# An antibody Fv against the serine helix of acyl carrier protein

A serine at the start of a helix is the landmark of acyl carrier protein, since it bears the phosphopantetheine arm that carries growing acyl chains. The antibody Fv examined here is modelled against that serine and its surroundings.

Target sequence: MTKEEVFNKIADMVADQFSIDRDTIKGDLNFQNDLDADSIDFVEFVLSLESTFGTDISDEDAENIKTIDEAVDYVMSNADNK

Starting design: VH: QVQLQQSGAELVKPGASVKLSCKASGYTKSIGLIYWVKQRPGQGLEWIGEILTVNDKTNFNEKFKSKATLTVDKSSSTAYMQLSSLTSEDSAVYYCTRYDYVPYWGQGTLVTVSA VL: DIQMTQSPASLSVSVGETVTITCRASENVGKRLAWYQQKQGKSPQLLVYAVSKLADGVPSRFSGSGSGTQYSLKINSLQSEDFGSYYCQHHYRNEATFGGGTKLEIK

This is the structural model for those sequences.
Amino acid sequence: MTKEEVFNKIADMVADQFSIDRDTIKGDLNFQNDLDADSIDFVEFVLSLESTFGTDISDEDAENIKTIDEAVDYVMSNADNK
Amino acid sequence: QVQLQQSGAELVKPGASVKLSCKASGYTKSIGLIYWVKQRPGQGLEWIGEILTVNDKTNFNEKFKSKATLTVDKSSSTAYMQLSSLTSEDSAVYYCTRYDYVPYWGQGTLVTVSA
Amino acid sequence: DIQMTQSPASLSVSVGETVTITCRASENVGKRLAWYQQKQGKSPQLLVYAVSKLADGVPSRFSGSGSGTQYSLKINSLQSEDFGSYYCQHHYRNEATFGGGTKLEIK
């Protein structure tokens, strides 16, 4: 998958999970600061990344995923997409 | 499949503390949310609080903020709850759960506070 | 804090009847509403998660529904093994609050 395809997939996931307009989602969107995501919101998002992209995300890596761009970068670097 | 094994029953005196454990085994996702539930005999379920494995962030039911302390040892996949200043009102079964999209429940630990 | 009001507190019903249990939240709790069944002396067992999704192995006579502040668990054609206690639970805004429970007794 290309970086753009991964971004679109993640943005669609976020739009669905948080019930926000897909068209407003930018790569710098911050889960905690912009969405006020609670602990279970974050767990569910990380689990959705794992299932969608076929990867296991460590606690250390998950702690570093604070924006959509950071989630995209993780997937591009760690999932078997290419 | 995730399995949660809780520590054995405790018989303790008023004023003491007790530390309960909840060990995850089998396939577990890397990230999880662990929460604890109290049930007194013949009573309903009360949420005590939760801990996020990523960063040890905790959230508590206000009723339990000064009663319970939650920790996680990631290397052993074990969550702990310490209950302090025990009274007879703390006699209950305590459950742990791990939320990995679908919650998994431990078998419960009976705590009996008796003089 | 988000309050969960579950009703009724108890029911006495006959096998074959249809039962509806309701949970009202003091504010919108989103998609993370679950229903549990608890038999005497056992751990709670998940019936429904994400408002309306049945957990594995749960008979299709159970169904969950609702949105916003109002949620229901419905049991069609009650069976003798369905007696026990039922709890709703939300997990929203760093709270995981249970309803007060409904004790379902078979006449």

The serine is S39. Its helix continues through the hydrophobic I40, F42, V43, V46 and L47, with the acidic D38, D41, E44 and E50 nearby. Alongside runs a stretch from D56 to E63. Antibody residues are labelled heavy-chain or light-chain and numbered sequentially along each chain; unlabelled residues belong to the target. Every structure and outcome here is computed, and none has been checked by experiment.

## CDR-H1 and the loop before S39

The first mutant combines heavy-chain S30H + I31M + T53P with light-chain N94D. Originally, heavy-chain S30 hydrogen-bonds to the I57 backbone, heavy-chain I31 rests on F42, V43 and V46, heavy-chain T53 bonds to D59, and light-chain N94 bonds to S39. Under these substitutions, predicted affinity goes up, and the mutant becomes the running best. The histidine bonds to E50 and lies against L47, S58 and D59. The methionine trades hydrophobic packing for a backbone bond to D59, which the proline scarcely reaches, and the aspartate keeps a bond to the S39 backbone. The credit cannot be assigned to any one change.

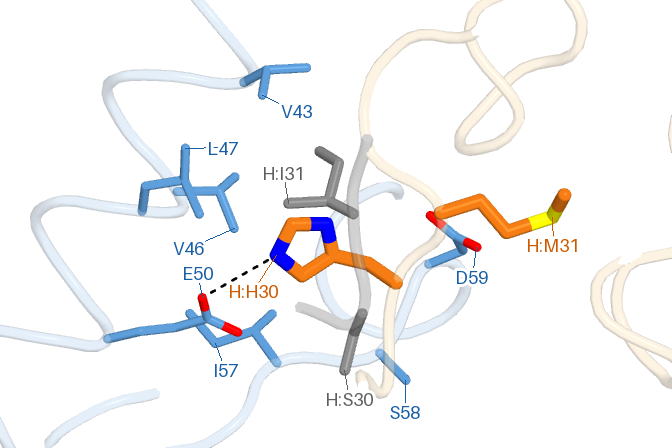
Heavy-chain S30H + I31M near V46, L47, E50 and D59, with old side chains gray, new ones orange and target residues blue. In every panel, a dashed line is a polar contact in that particular model; some don't hold up in repeat predictions, and the text doesn't count them.

Light-chain D94N reverts the aspartate, which bonds to S39 but sits near the like-charged D38. Predicted affinity relative to the running best stays level, and the aspartate is retained. Asparagine makes the same bond to the S39 backbone, so charge here seems to matter little in this design.

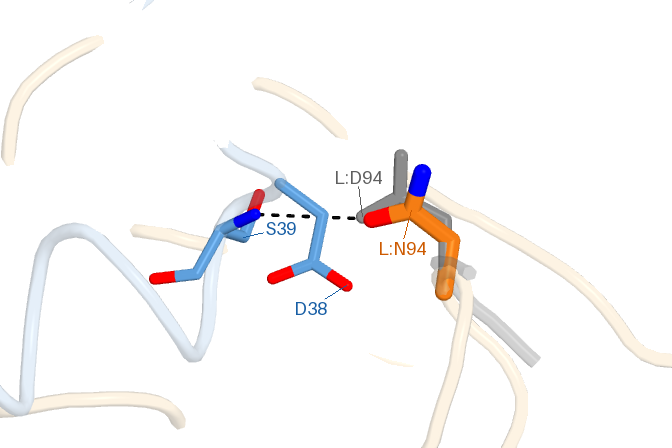
Light-chain D94N beside D38 and S39.

Heavy-chain G32L + L52V + D100N alters a glycine grazing V43, a leucine against S39 and an aspartate against L47. The prediction is reduced binding, and the mutant is set aside. The new leucine covers V43, V46 and L47, and the asparagine still meets L47. However, the valine withdraws from S39, and heavy-chain H30 and V54 lose their packing on D59. Added hydrophobic contact may come at the expense of its neighbours.

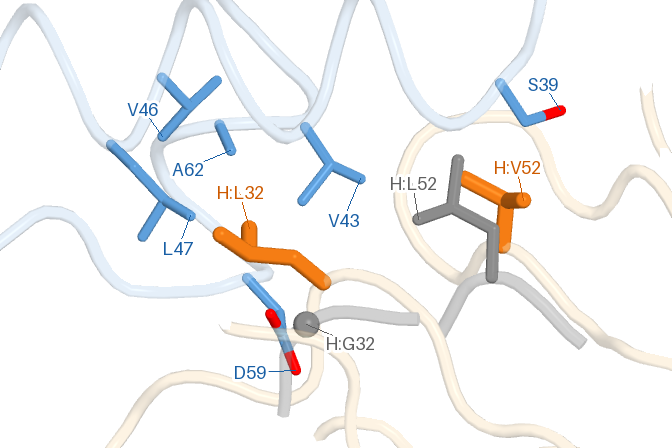
Heavy-chain G32L + L52V near S39, V43, V46 and L47.

## The helix face from I40 to L47

Light-chain A96W enlarges a CDR-L3 residue that has no steady contact with the target. The computed verdict is better, and the tryptophan joins the running best. It settles on I40 as heavy-chain Y99 and light-chain R32 leave that residue, and light-chain D94 gains a bond to the I40 backbone. The broad indole ring probably makes a better cover for this hydrophobic side chain.

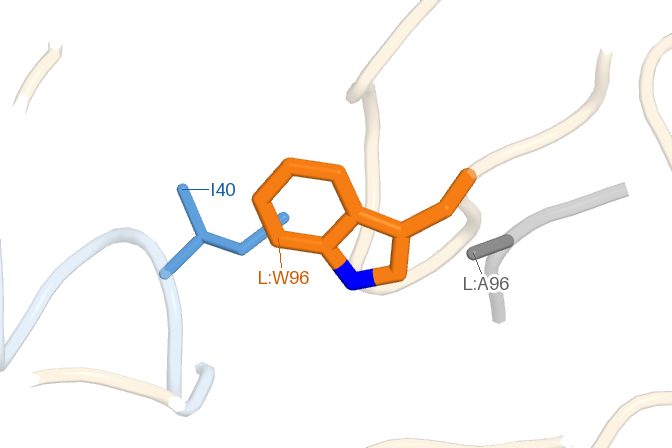
Light-chain A96W beside I40.

Heavy-chain D100S shortens the CDR-H3 aspartate lying against L47. Under this substitution, predicted affinity goes down sharply, and the aspartate stays. Serine hardly reaches L47, the salt bridge from light-chain R32 to E44 disappears, and light-chain D94 loses its bond to I40. Such scattered losses suggest that, in this setting, the aspartate helps position other loops.

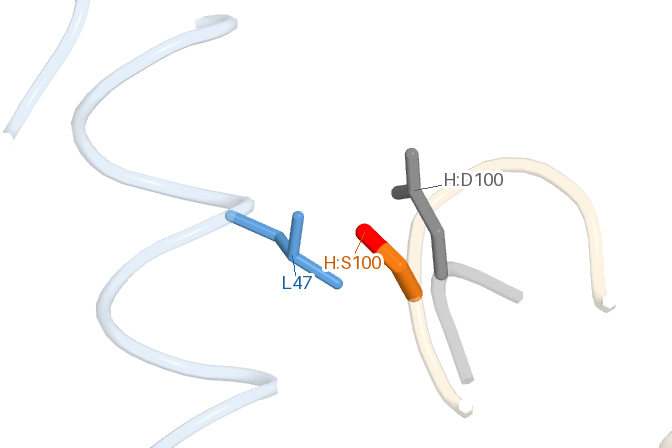
Heavy-chain D100S beside L47.

The next mutant is heavy-chain Y27W + K29T + V54I + Y101K. In that order, the old residues brush D56; lie on D56 and S58; touch F42, D59, A62 and E63; and contact E44 and L47. Modelled affinity falls relative to the running best, which is kept. Isoleucine preserves the valine's contacts, but tryptophan finds no steady partner and threonine keeps only D56. Lysine loses the tyrosine's packing and its bond to the E44 backbone, so a positive charge may be a poor substitute for a ring, even on an acidic target.

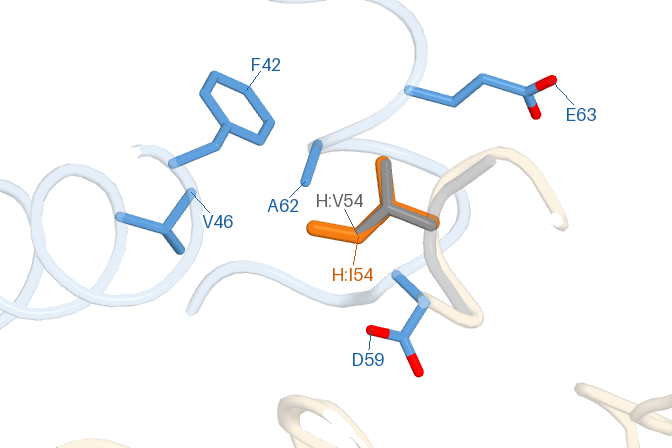
Heavy-chain V54I near F42, D59, A62 and E63.

Heavy-chain M31I + D100S is now combined with light-chain R32Y. Beforehand, the methionine's backbone bonds to D59, the aspartate touches L47, and the arginine forms a salt bridge with E44. The combination is predicted to enhance binding and becomes the running best. The restored isoleucine nestles among F42, V43, V46, L47 and A62 and pairs backbone to backbone with I57. Heavy-chain K29 pairs likewise with S58, heavy-chain G32 bonds to D59, and the tyrosine lies on E44.

The serine, costly on its own, still scarcely touches L47. Perhaps the aspartate is dispensable once light-chain R32 is gone, or the other substitutions outweigh its loss.

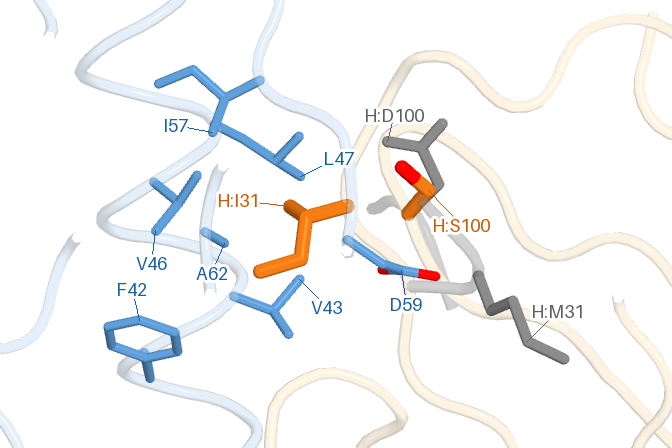
Heavy-chain M31I + D100S near F42, V43, V46, L47 and I57, with the old binder laid onto the new pose.

## The hydrophobic patch and its polar border

Heavy-chain I31F puts an aromatic ring in place of the isoleucine seated among F42, V43 and V46. The predicted result is far worse, and isoleucine remains. No reliable binding arrangement emerges. A rigid ring is plausibly too bulky for a position that accommodates isoleucine or flexible methionine.

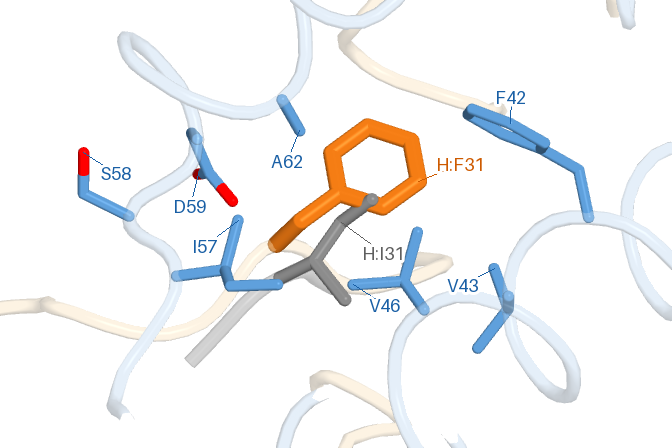
Heavy-chain I31F near F42, V43, V46 and A62.

Light-chain D94N is tried again, with the aspartate now touching D38 and S39 and bonding to the backbone of S39 and I40. This time predicted affinity goes down steeply, the complex becomes uncertain, and the aspartate is kept. A carboxylate suits the free backbone NH groups at the start of a helix. That role may have grown since the earlier, neutral swap, when the bond to I40 was absent.

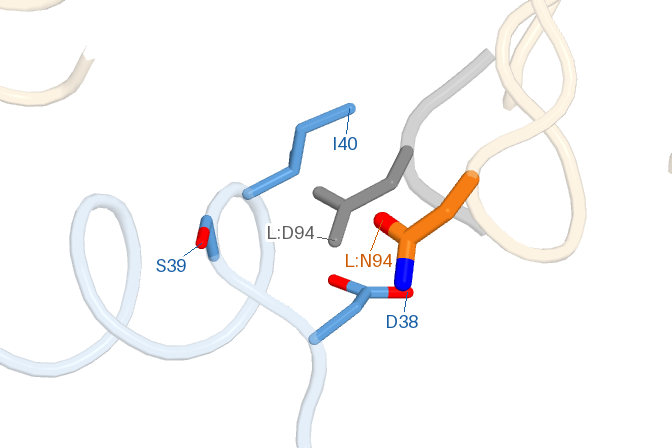
Light-chain D94N near D38, S39 and I40, laid onto the earlier design's pose.

Heavy-chain Y99R replaces a tyrosine that lies against E44 and hydrogen-bonds to it. Computed affinity falls far below that of the running best, so the tyrosine stays. Although arginine could in principle pair with E44, the Fv finds no convincing placement. The ring's shape probably matters more than opposite charge.

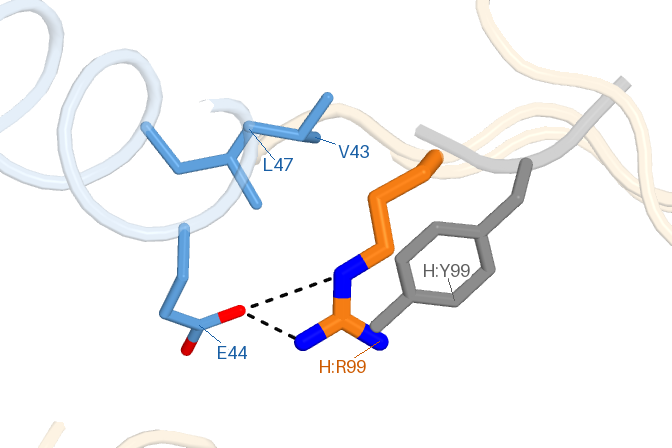
Heavy-chain Y99R near V43, E44 and L47.

Heavy-chain L52F enlarges the CDR-H2 leucine resting on S39. It is predicted to reduce binding greatly and is not kept. Phenylalanine reaches F42 and V43 as well as S39, but hydrogen bonds from heavy-chain N55 to Q32 and from light-chain H91 to E44 vanish. The larger side chain may nudge the Fv out of alignment.

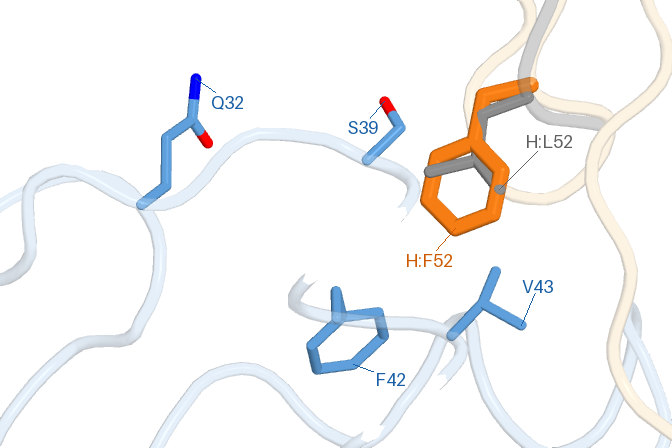
Heavy-chain L52F near Q32, S39, F42 and V43.

## Where the heavy- and light-chain loops meet the target

Heavy-chain I31Q + V54H with light-chain W96E changes the residues covering the hydrophobic patch, A62 and E63, and I40, respectively. The computed verdict is much worse, and the running best stands. The mutant's position on the target is unresolved. Polar groups likely suit these largely nonpolar contacts poorly, though their separate effects are unknown.

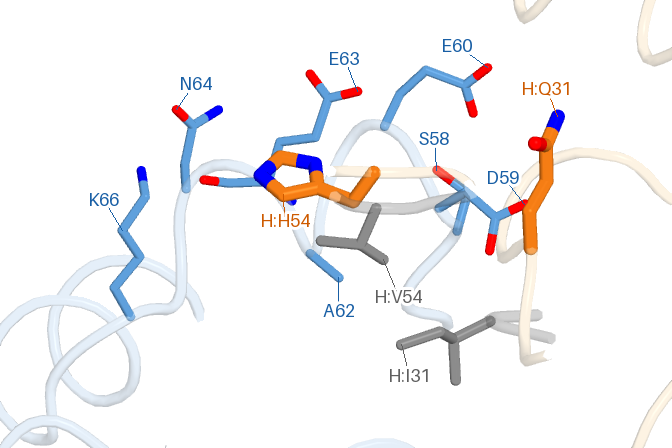
Heavy-chain I31Q + V54H near D59, A62 and E63, laid onto the earlier design's pose.

Heavy-chain H30S + I31T + Y101G is paired with light-chain D94N. The histidine and tyrosine both bond to E50, the tyrosine also covers L47, the isoleucine fills the patch, and the aspartate holds the start of the helix. Predicted affinity goes down markedly, and the mutant is dropped. Serine still bonds to E50, and threonine bonds to the backbone of I57 and S58 but packs only on V46. Glycine barely meets L47, and asparagine turns from the helix backbone to D38. The new hydrogen bonds apparently cannot repay these losses.

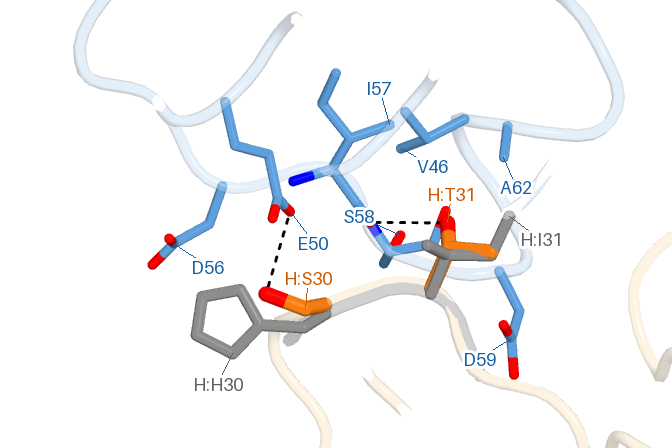
Heavy-chain H30S + I31T near V46, E50, I57 and S58.

Light-chain Y32F removes only the hydroxyl from the ring lying on E44. Modelled affinity falls steeply relative to the running best, and tyrosine is retained. No dependable complex is obtained. A polar tip may suit the acidic surroundings, but the tyrosine shows no hydrogen bond to the target, so its contacts do not explain so large an effect.

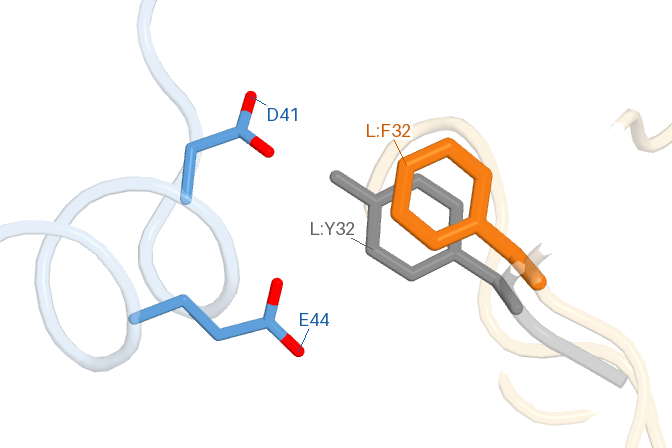
Light-chain Y32F near D41 and E44, laid onto the earlier design's pose.

Heavy-chain L33R + E50R + R98S alters a leucine on S39 and I40, a glutamate skimming the same pair, and an arginine salt-bridged to D59. The prediction is greatly reduced binding, with no clear docking, and the mutant is discarded. Crowding arginines around I40 and removing the partner of D59 could each contribute.

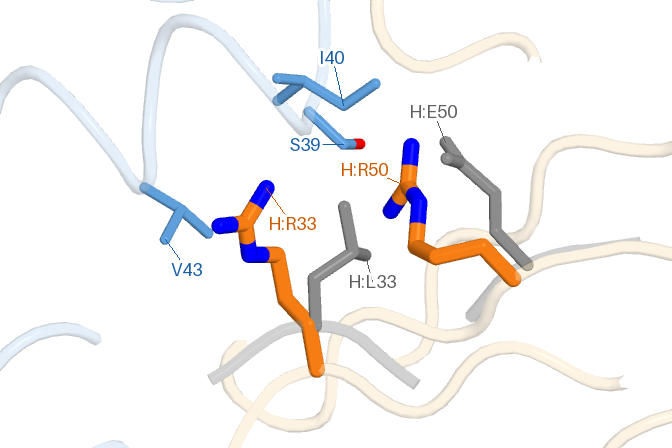
Heavy-chain L33R + E50R near S39, I40 and V43, laid onto the earlier design's pose.

Heavy-chain Y27S + I31A + K57Y comes with light-chain D94S. The old tyrosine only brushes D56, and the lysine Q32, A37 and S39, while the isoleucine and aspartate engage the patch and the helix start. The predicted outcome is far worse, and nothing is carried forward. With the complex again uncertain, a likely explanation is that alanine underfills the patch while serine gives up the carboxylate.

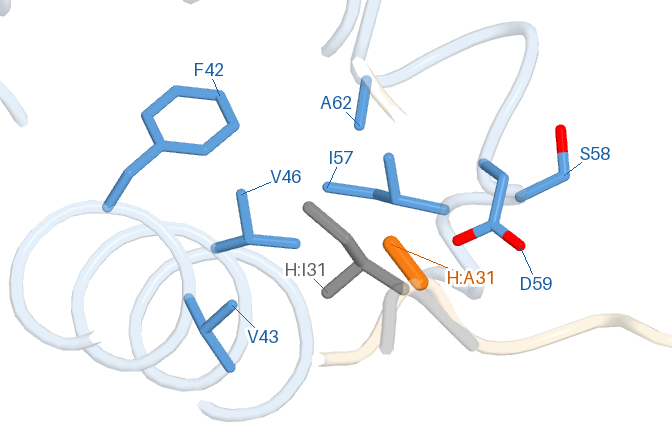
Heavy-chain I31A near F42, V43, V46 and A62.

Heavy-chain G32Y + V54R with light-chain W96F replaces the glycine bonded to D59, the valine on A62 and E63, and the tryptophan on I40. Under these substitutions, predicted affinity goes down sharply, and the running best is unchanged. The Fv has no well-defined placement. The larger heavy-chain residues may crowd the interface, and the smaller ring may cover I40 less well.

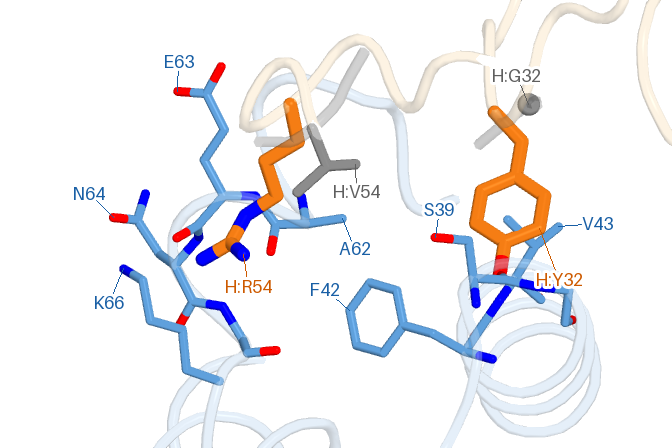
Heavy-chain G32Y + V54R near F42, V43, A62 and E63, laid onto the earlier design's pose.

## The complete interface

The best design overall differs from the start by heavy-chain S30H + T53P + D100S and light-chain R32Y + N94D + A96W. Its interface is modelled with confidence, and its predicted binding is far better than that of the starting design.

Final design: VH: QVQLQQSGAELVKPGASVKLSCKASGYTKHIGLIYWVKQRPGQGLEWIGEILPVNDKTNFNEKFKSKATLTVDKSSSTAYMQLSSLTSEDSAVYYCTRYSYVPYWGQGTLVTVSA VL: DIQMTQSPASLSVSVGETVTITCRASENVGKYLAWYQQKQGKSPQLLVYAVSKLADGVPSRFSGSGSGTQYSLKINSLQSEDFGSYYCQHHYRDEWTFGGGTKLEIK

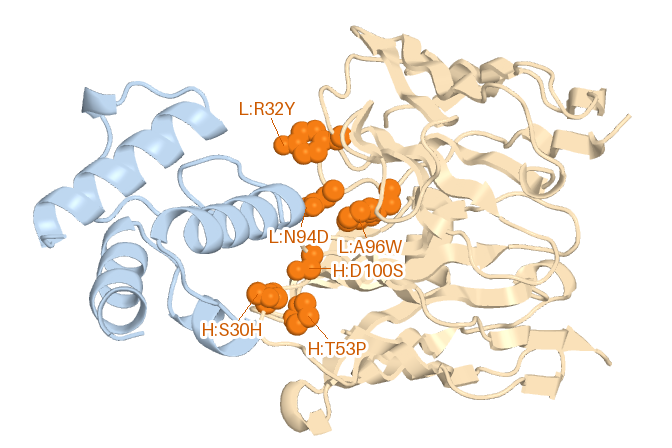
The final complex, with the target pale blue, the binder pale orange and side chains that differ from the start as orange spheres.

The predictions favor a compact hydrophobic side chain, heavy-chain I31, in the patch formed by F42, V43, V46, L47 and A62, with the surrounding loop bonding to I57, S58 and D59. At the helix start, they favor light-chain W96 over I40, light-chain D94 against the backbone, and a moderately sized heavy-chain L52 on S39.

Along the acidic border, the preferred residues are rings with polar groups: heavy-chain Y99 and light-chain Y32 at E44 and, with less direct evidence, heavy-chain H30 and Y101 at E50. Heavy-chain R98 and K74 supply salt bridges to D59 and E63.

The predictions argue against aromatic bulk at heavy-chain positions 31 and 52, and against trading packed rings for positive charges merely because the target is acidic. Small or polar residues in the patch also fare badly, though they appear only in combinations. Finally, a substitution's predicted effect can depend on its neighbours, so it needs reassessing whenever they change.